Target, a DUF2019 domain-containing protein from Hyphomicrobiales: MTKRTRYQDAATSELVALFETITTEQCDASWCWQASRYNRLFGQMVAICDELKSRAGDQRLALLPLLQSENVQVRLMAAIQLLALAPDQARSALESVVASGYMPQVADARGMLRALDEGTYVSQ

Starting nanobody: QVQLQESGGGLVQAGGSLRLSCAASGSIFGINAMGWYRQAPGKEREFVAGIYSNGRARYADSVKGRFTISRDNAKNTVYLQMNSLKPEDTAVYYCAVEVSIPGNGRYPGSLLKLYWGQGTQVTVSS

This is the structural model for those sequences.
Amino acid sequence: MTKRTRYQDAATSELVALFETITTEQCDASWCWQASRYNRLFGQMVAICDELKSRAGDQRLALLPLLQSENVQVRLMAAIQLLALAPDQARSALESVVASGYMPQVADARGMLRALDEGTYVSQ
Amino acid sequence: QVQLQESGGGLVQAGGSLRLSCAASGSIFGINAMGWYRQAPGKEREFVAGIYSNGRARYADSVKGRFTISRDNAKNTVYLQMNSLKPEDTAVYYCAVEVSIPGNGRYPGSLLKLYWGQGTQVTVSS
């Protein structure tokens, strides 16, 4: 059984809940300097988003409510995934992450905003 | 490639103080944060304190109020002032630096990498 087969059997709502759990754990890992754990969770988040993207209508749109999450990492990861689908809302969420003052999330959000403004990143 | 050199460990009585230092050299661009981990015998390595390039510091709950982290940006050196030491603070203390790296994709700063020092022993006697 591969991790991709596992996600394709889940409902969109279940994948969104799992995305929130994983990115909440990423936040804890980042603040506890657990880089290996953070990176493993990042890979799981990407796999979930790849599955959501493959579904009719690009079901990453179901992540929109997470732009309002109290958790800064949840907001950051959801915003990055929504840049192509809801660019104004995603950019506003990135700006809210910068305003939060939480590192490393501020650095990641600033880097993403800079890459967008300079045209060195094209959202997909 | 970051090289890290720790100093300042040793033996101290409970209630005492020590100051650890760690100097970073080599390819130091892109460092998000510098900080300290510790590992006691038979235990997992745990985060102690970190300080980001913008000056924001974070501490493990077990050391808050007793330890202070600071940074000298001109020397690429991080310091850990450890006050009110307890026997449970006994461990090897590792300097660490955190660098953001691109993931297997197109996102800037999407993954984290830690570089480690060799460690310095701190022993707190009763």
């Amino acid at each position: 059984m591969t991790k991709r087969t596992r996600y394709q059997d889940a409902a969109t709502s279940e994948l969104v809940a799992l995305f929130e759990t994983i990115t909440t754990e990423q936040c804890d890992a980042s603040w506890c300097w657990q880089a290996s754990r953070y990176n493993r969770l990042f890979g799981q988040m990407v796999a979930i988003c790849d599955e959501l993207k493959s579904r009719a209508g690009d079901q990453r749109l179901a992540l929109l409510p997470l732009l309002q999450s109290e958790n800064v990492q949840v907001r950051l990861m959801a915003a990055i995934q929504l840049l192509a689908l809801a660019p104004d809302q995603a950019r506003s969420a990135l700006e809210s992450v910068v305003a939060s003052g939480y590192m490393p999330q501020v650095a990641d959000a600033r880097g993403m905003l800079r890459a967008l403004d300079e045209g060195t990143y094209v959202s997909q | 490639q970051v090289q890290l050199q720790e100093s300042g460990g040793g033996l101290v009585q409970a209630g005492g103080s020590l100051r650890l230092s760690c100097a970073a050299s080599g390819s130091i661009f892109g460092i998000n944060a510098m900080g300290w981990y510790r590992q006691a015998p038979g235990k997992e390595r745990e985060f102690v304190a970190g300080i980001y390039s913008n000056g924001r510091a974070r501490y493990a709950d077990s050391v808050k109020g007793r330890f202070t982290i600071s940074r000298d940006n001109a020397k690429n050196t991080v310091y850990l002032q450890m006050n009110s030491l307890k026997p449970e603070d006994t461990a090897v203390y590792y300097c660490a630096v955190e660098v953001s790296i691109p993931g297997n994709g197109r996102y800037p700063g999407s993954l984290l990498k830690l570089y480690w020092g060799q460690g310095t022993q701190v022993t707190v006697s009763s």

The site was largely helical. Target Trp33, in a loop, lay among the binder's framework and all three complementarity-determining regions (CDRs), while CDR3 extended across target Ala35, Tyr38, Asn39 and Phe42. All structures and outcomes here came from prediction, and none was measured.

Numbering is sequential along each chain, not an antibody scheme, and residues belong to the binder unless marked as the target's. Each step changed the incumbent, the best design so far, and was compared with it.

## Step 1: p.Leu112Asp

Leu112 in CDR3 rested against target Ala35 and Tyr38, its backbone hydrogen-bonded to target Asn39. With aspartate, computed binding went down sharply, and the change was dropped. The complex could not be modelled reliably; burying a charge against nonpolar surface was probably costly.

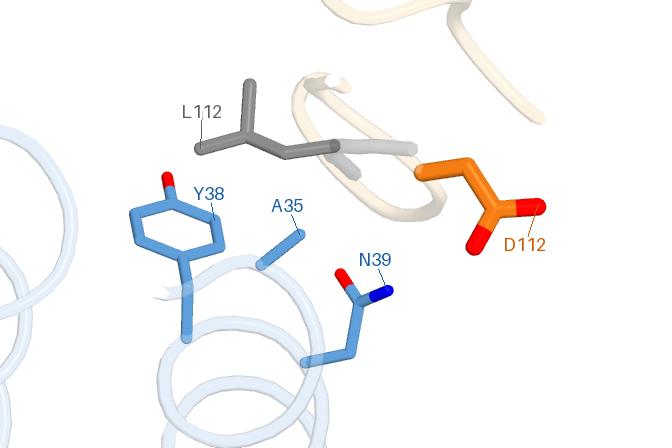
Close-up of p.Leu112Asp, with the old side chain gray, the new one orange, and target Ala35, Tyr38 and Asn39 blue. Dashes in these pictures mark polar contacts in a single prediction; the description keeps to bonds found in a majority of the models.

## Step 2: p.Asn54Phe

Asn54 in CDR2 only grazed target Met103. Phenylalanine was predicted to be tolerated, without benefit, and was not kept. Its ring met target Tyr102, but gains and losses across the interface may have cancelled out.

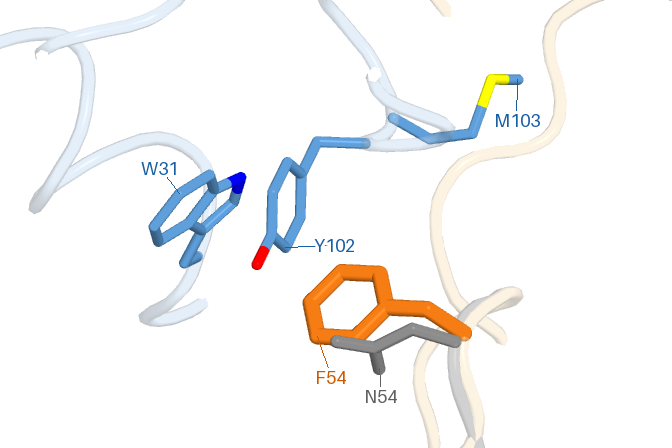
p.Asn54Phe with target Trp31, Tyr102 and Met103, the old binder overlaid on the new pose.

## Step 3: p.Glu98Asn

Glu98 in CDR3 made marginal contact with target Ser30, Trp33 and Pro104. Computed binding went up with asparagine, giving a new incumbent. Asn98 settled against target Trp33, and Asn32 reached target Pro104. A shorter, neutral side chain plausibly suited the indole ring better than a carboxylate did.

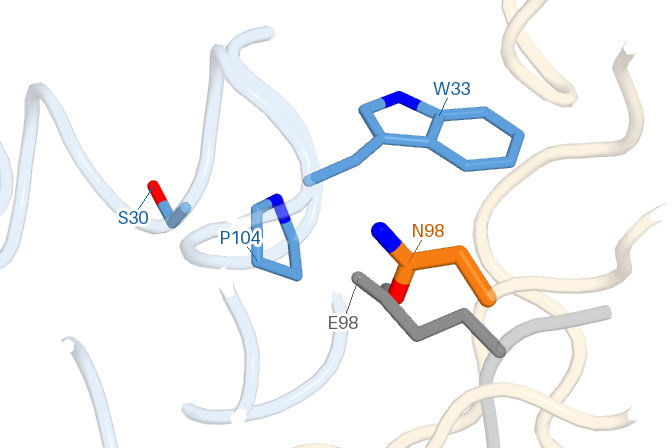
p.Glu98Asn with target Ser30, Trp33 and Pro104.

## Step 4: p.Leu114Gly

Leu114 in CDR3 also lay against target Trp33. Glycine was predicted to be severely damaging and was discarded. It merely brushed target Ala35, and Tyr52 lost hydrogen bonds to target Ser30, Trp31 and Trp33. Removing the leucine likely opened a wall of the pocket around that tryptophan.

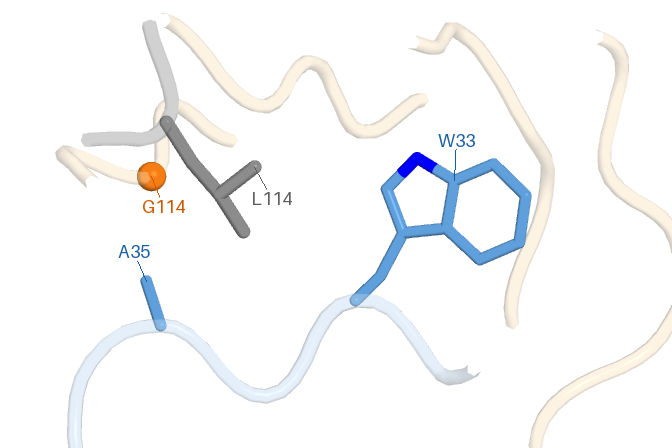
p.Leu114Gly with target Trp33 and Ala35.

## Step 5: p.Pro108Arg

Pro108 in CDR3 contacted target Ile80, Met112 and Tyr121. Arginine was predicted to be advantageous and joined the incumbent. It lay along target Val46 and took over from Arg106 a salt bridge to target Asp50. Tyr107 shifted onto target Met112 and Ala115, so the gain may have reflected both charge pairing and a resettled loop.

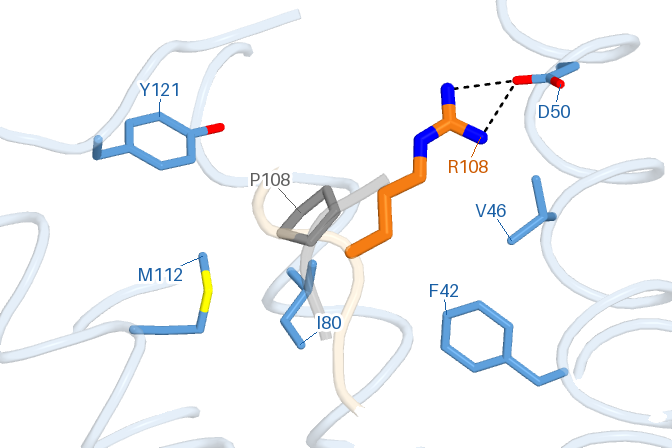
p.Pro108Arg with target Phe42, Val46, Asp50, Ile80, Met112 and Tyr121.

## Step 6: p.Tyr52Ala

Tyr52 in CDR2 touched target Trp31 and Met103, and hydrogen-bonded to target Trp33 and the target backbone at Ser30 and Trp31. Alanine sent computed binding far down, so tyrosine stayed. Ala52 held no stable contact, and Tyr37 lost its packing on target Trp33, suggesting that the large ring also organized its surroundings.

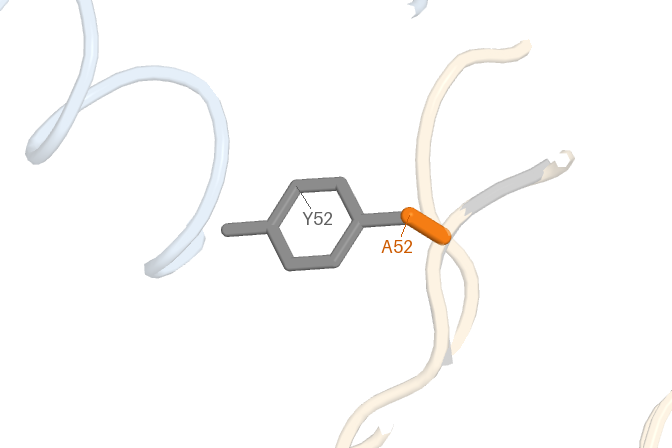
p.Tyr52Ala, the old binder overlaid on the new pose, with no target residue near enough to draw.

## Step 7: p.Leu112Arg

In the incumbent, Leu112 fitted among target Ser30, Ala35, Tyr38 and Pro104. Arginine was predicted to be highly damaging and was rejected. It gained a salt bridge to target Asp108 and a hydrogen bond to target Tyr38, but lost target Ser30 and Pro104. The polar links apparently could not repay the poorer fit.

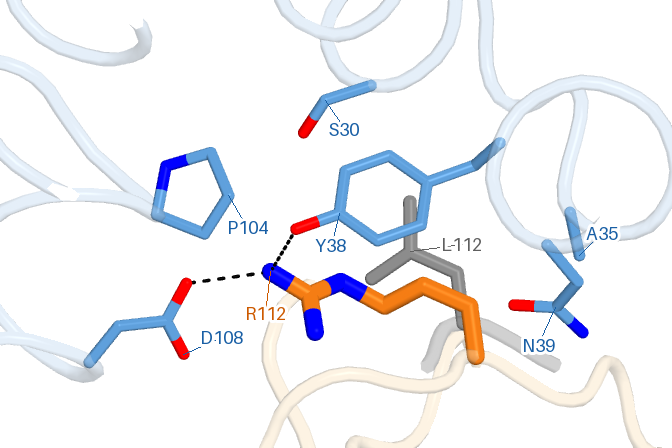
p.Leu112Arg with target Ser30, Ala35, Tyr38, Asn39, Pro104 and Asp108.

## Step 8: p.Tyr107Val

Tyr107 in CDR3 covered target Met112, Ala115, Thr120 and Tyr121, hydrogen-bonding to that threonine's backbone. Computed binding went down with valine, and the incumbent stood. Val107 made no lasting contact, probably because it was too short to span this patch.

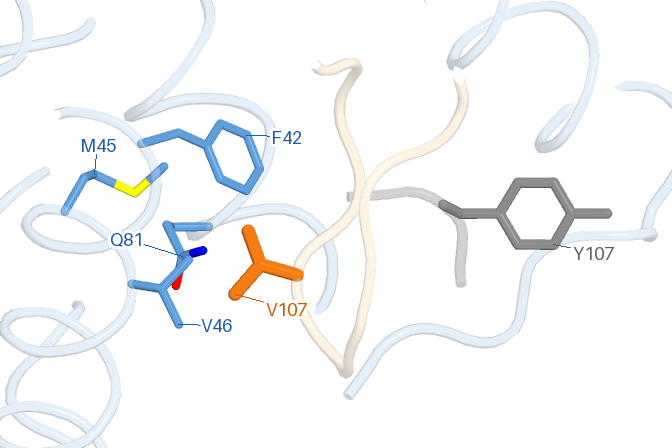
p.Tyr107Val with target Phe42, Met45, Val46 and Gln81, the old binder overlaid on the new pose.

## Step 9: p.Ala33Phe

Ala33 in CDR1 sat directly against target Trp33. Phenylalanine drove computed binding steeply down and was not retained. No dependable arrangement of the complex emerged; the added ring presumably claimed space that the tryptophan needed.

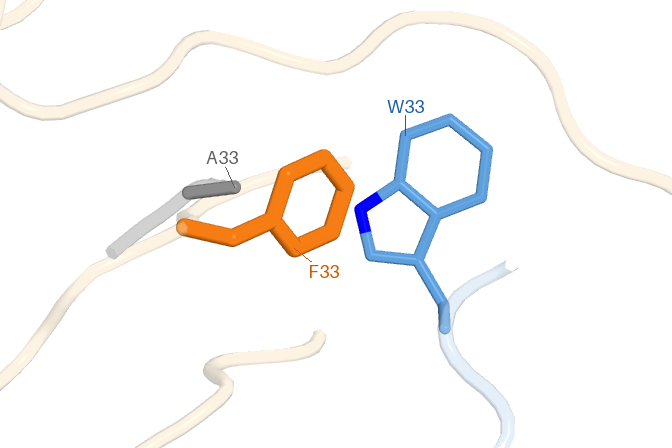
p.Ala33Phe with target Trp33.

## Step 10: p.Tyr52Lys

Lysine replaced the CDR2 tyrosine that engaged target Ser30, Trp31, Trp33 and Met103. The change was predicted to be very damaging and was set aside. The binder's placement became uncertain, but a flexible, charged chain seemed a poor substitute for a flat ring bearing a hydroxyl.

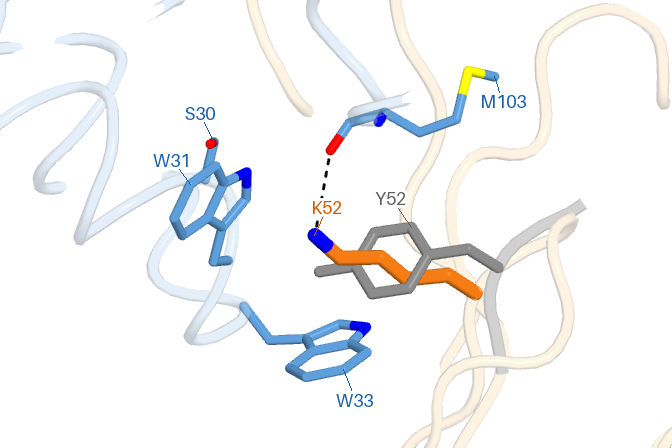
p.Tyr52Lys with target Ser30, Trp31, Trp33 and Met103.

## Step 11: p.Asn104Phe

Asn104 in CDR3 scarcely reached target Phe42. With phenylalanine, computed binding stayed about level, and the incumbent remained. The ring made equally faint contact, suggesting a position too peripheral for extra hydrophobic surface to help.

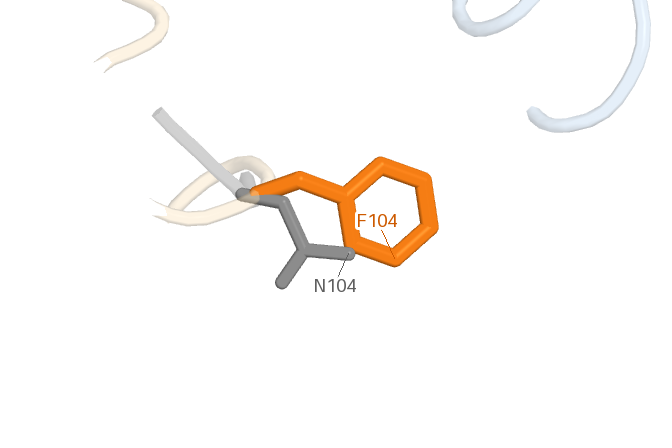
p.Asn104Phe, with no target residue near enough to draw.

## Step 12: p.Leu112Val

Valine shortened the side chain lodged among target Ser30, Ala35, Tyr38 and Pro104. Computed binding went down greatly, so leucine was kept. Val112 held target Ala35, Tyr38 and the backbone bond to target Asn39, but missed target Ser30 and Pro104. Hydrophobicity without reach appeared insufficient.

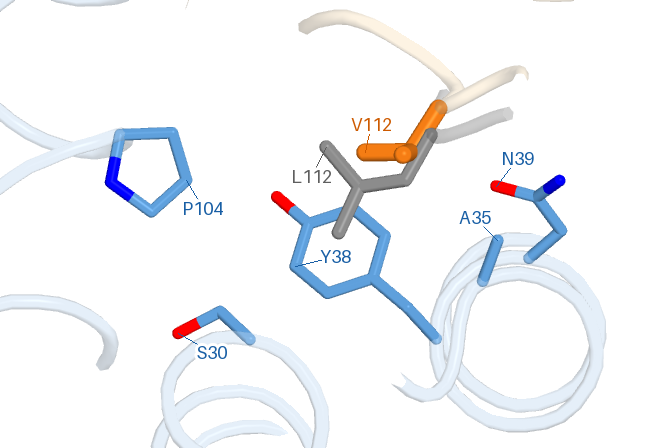
p.Leu112Val with target Ser30, Ala35, Tyr38, Asn39 and Pro104.

## Step 13: p.Leu112Ile

In the same pocket, between target Tyr38 and Pro104, Leu112 gave way to its isomer. Isoleucine was predicted to be damaging and was not adopted. Like valine, it retained target Ala35 and Tyr38 but lost target Ser30 and Pro104. Branching next to the backbone probably put its bulk in a less useful place.

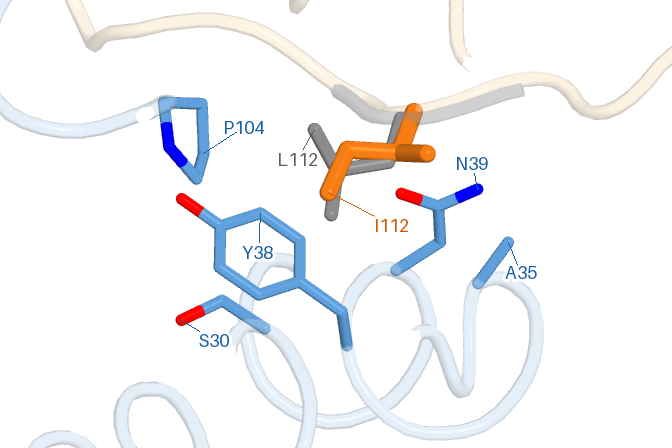
p.Leu112Ile with target Ser30, Ala35, Tyr38, Asn39 and Pro104.

## Step 14: p.Ala33Gly

This change removed the methyl group that Ala33 presented to target Trp33. Computed binding went up, and the variant became the incumbent. Gly33 hardly touched the tryptophan, but Tyr37 regained a hydrogen bond to its backbone. Tyr52 traded its target Trp31 contacts and its hydrogen bond to target Trp33 for packing against target Trp33 and Pro104. The extra room may have let the indole seat better.

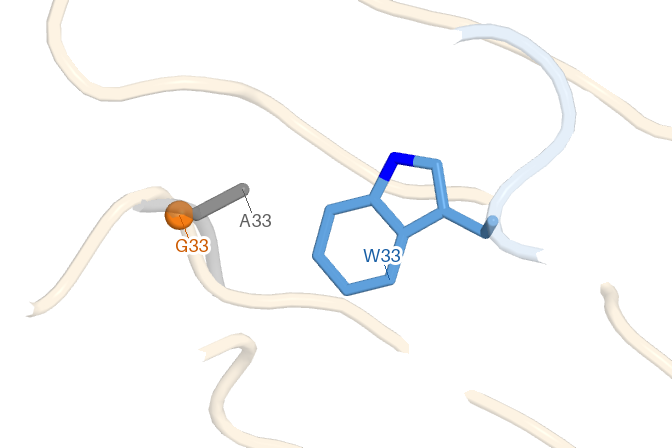
p.Ala33Gly with target Trp33.

## Step 15: p.Leu111Ala

Leu111 in CDR3 leaned on target Asn39 and Phe42. Trimming it to alanine was predicted to be damaging, and leucine stayed. Ala111 only skimmed target Asn39, so lost nonpolar contact with target Phe42 was a likely cause.

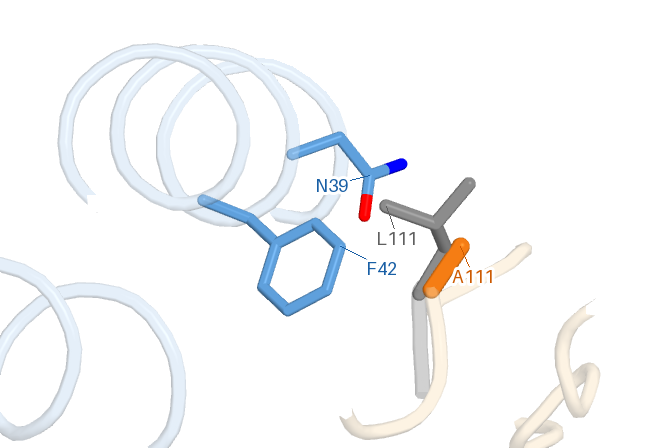
p.Leu111Ala with target Asn39 and Phe42.

## Step 16: p.Met34Ser

Met34 in CDR1 had only glancing contact with target Trp33. Serine was predicted to be tolerated but brought no gain and was not carried forward. Contact remained slight, consistent with a side chain contributing little to the interface.

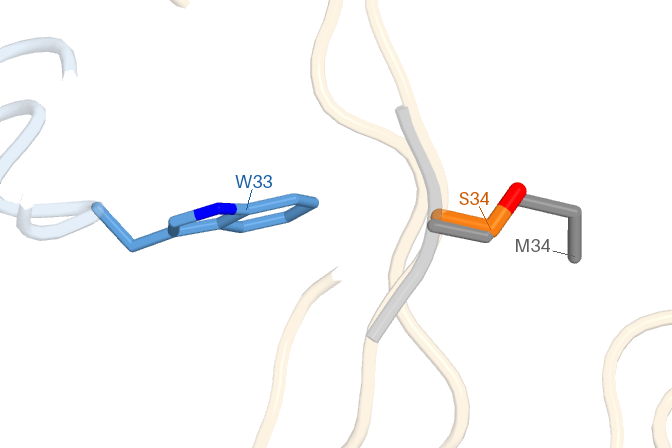
p.Met34Ser with target Trp33.

## Step 17: p.Leu112Gln

Leu112 still bridged target Ser30, Ala35, Tyr38 and Pro104. Glutamine took computed binding down, leaving the incumbent in place. It kept target Ala35, Tyr38 and Asn39 but not target Ser30 or Pro104, and Ser110 lost its backbone hydrogen bond to target Asp108. A polar amide probably filled the pocket less well than leucine's forked, nonpolar tip.

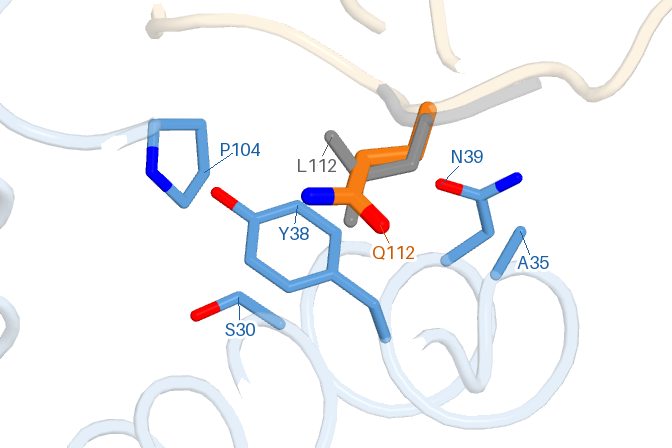
p.Leu112Gln with target Ser30, Ala35, Tyr38, Asn39 and Pro104.

## The resulting design

The best design was p.Ala33Gly/p.Glu98Asn/p.Pro108Arg, with computed binding far above that of the start.

Its sequence: QVQLQESGGGLVQAGGSLRLSCAASGSIFGINGMGWYRQAPGKEREFVAGIYSNGRARYADSVKGRFTISRDNAKNTVYLQMNSLKPEDTAVYYCAVNVSIPGNGRYRGSLLKLYWGQGTQVTVSS

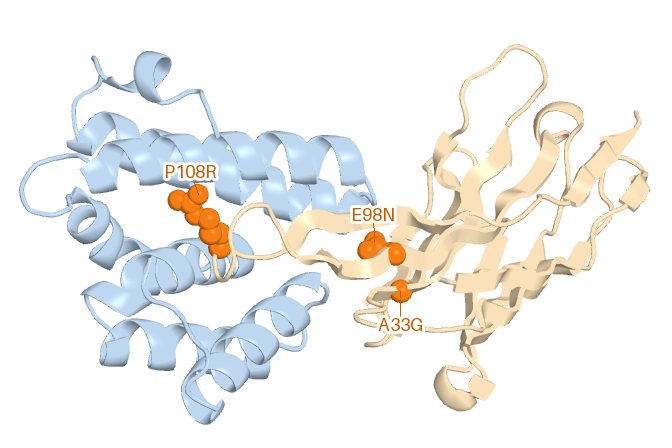
The whole final complex, with the target pale blue, the binder pale orange, and side chains differing from the start as orange spheres.

## What this target wants

The predictions favored a roomy, uncharged pocket for target Trp33, with glycine at binder position 33, asparagine at 98, tyrosine at 52 and leucine at 114. Further along CDR3, they favored a long aromatic side chain at 107, arginine at 108 near target Asp50, and leucines at 111 and 112.

They argued against bulk at binder position 33, against replacing Tyr52, and against shortening Tyr107, Leu111 or Leu114. At 112, shape appeared to matter alongside hydrophobicity, since charged, polar and beta-branched replacements all lowered computed binding. The changes tried at the marginal positions 34, 54 and 104 offered no predicted gain.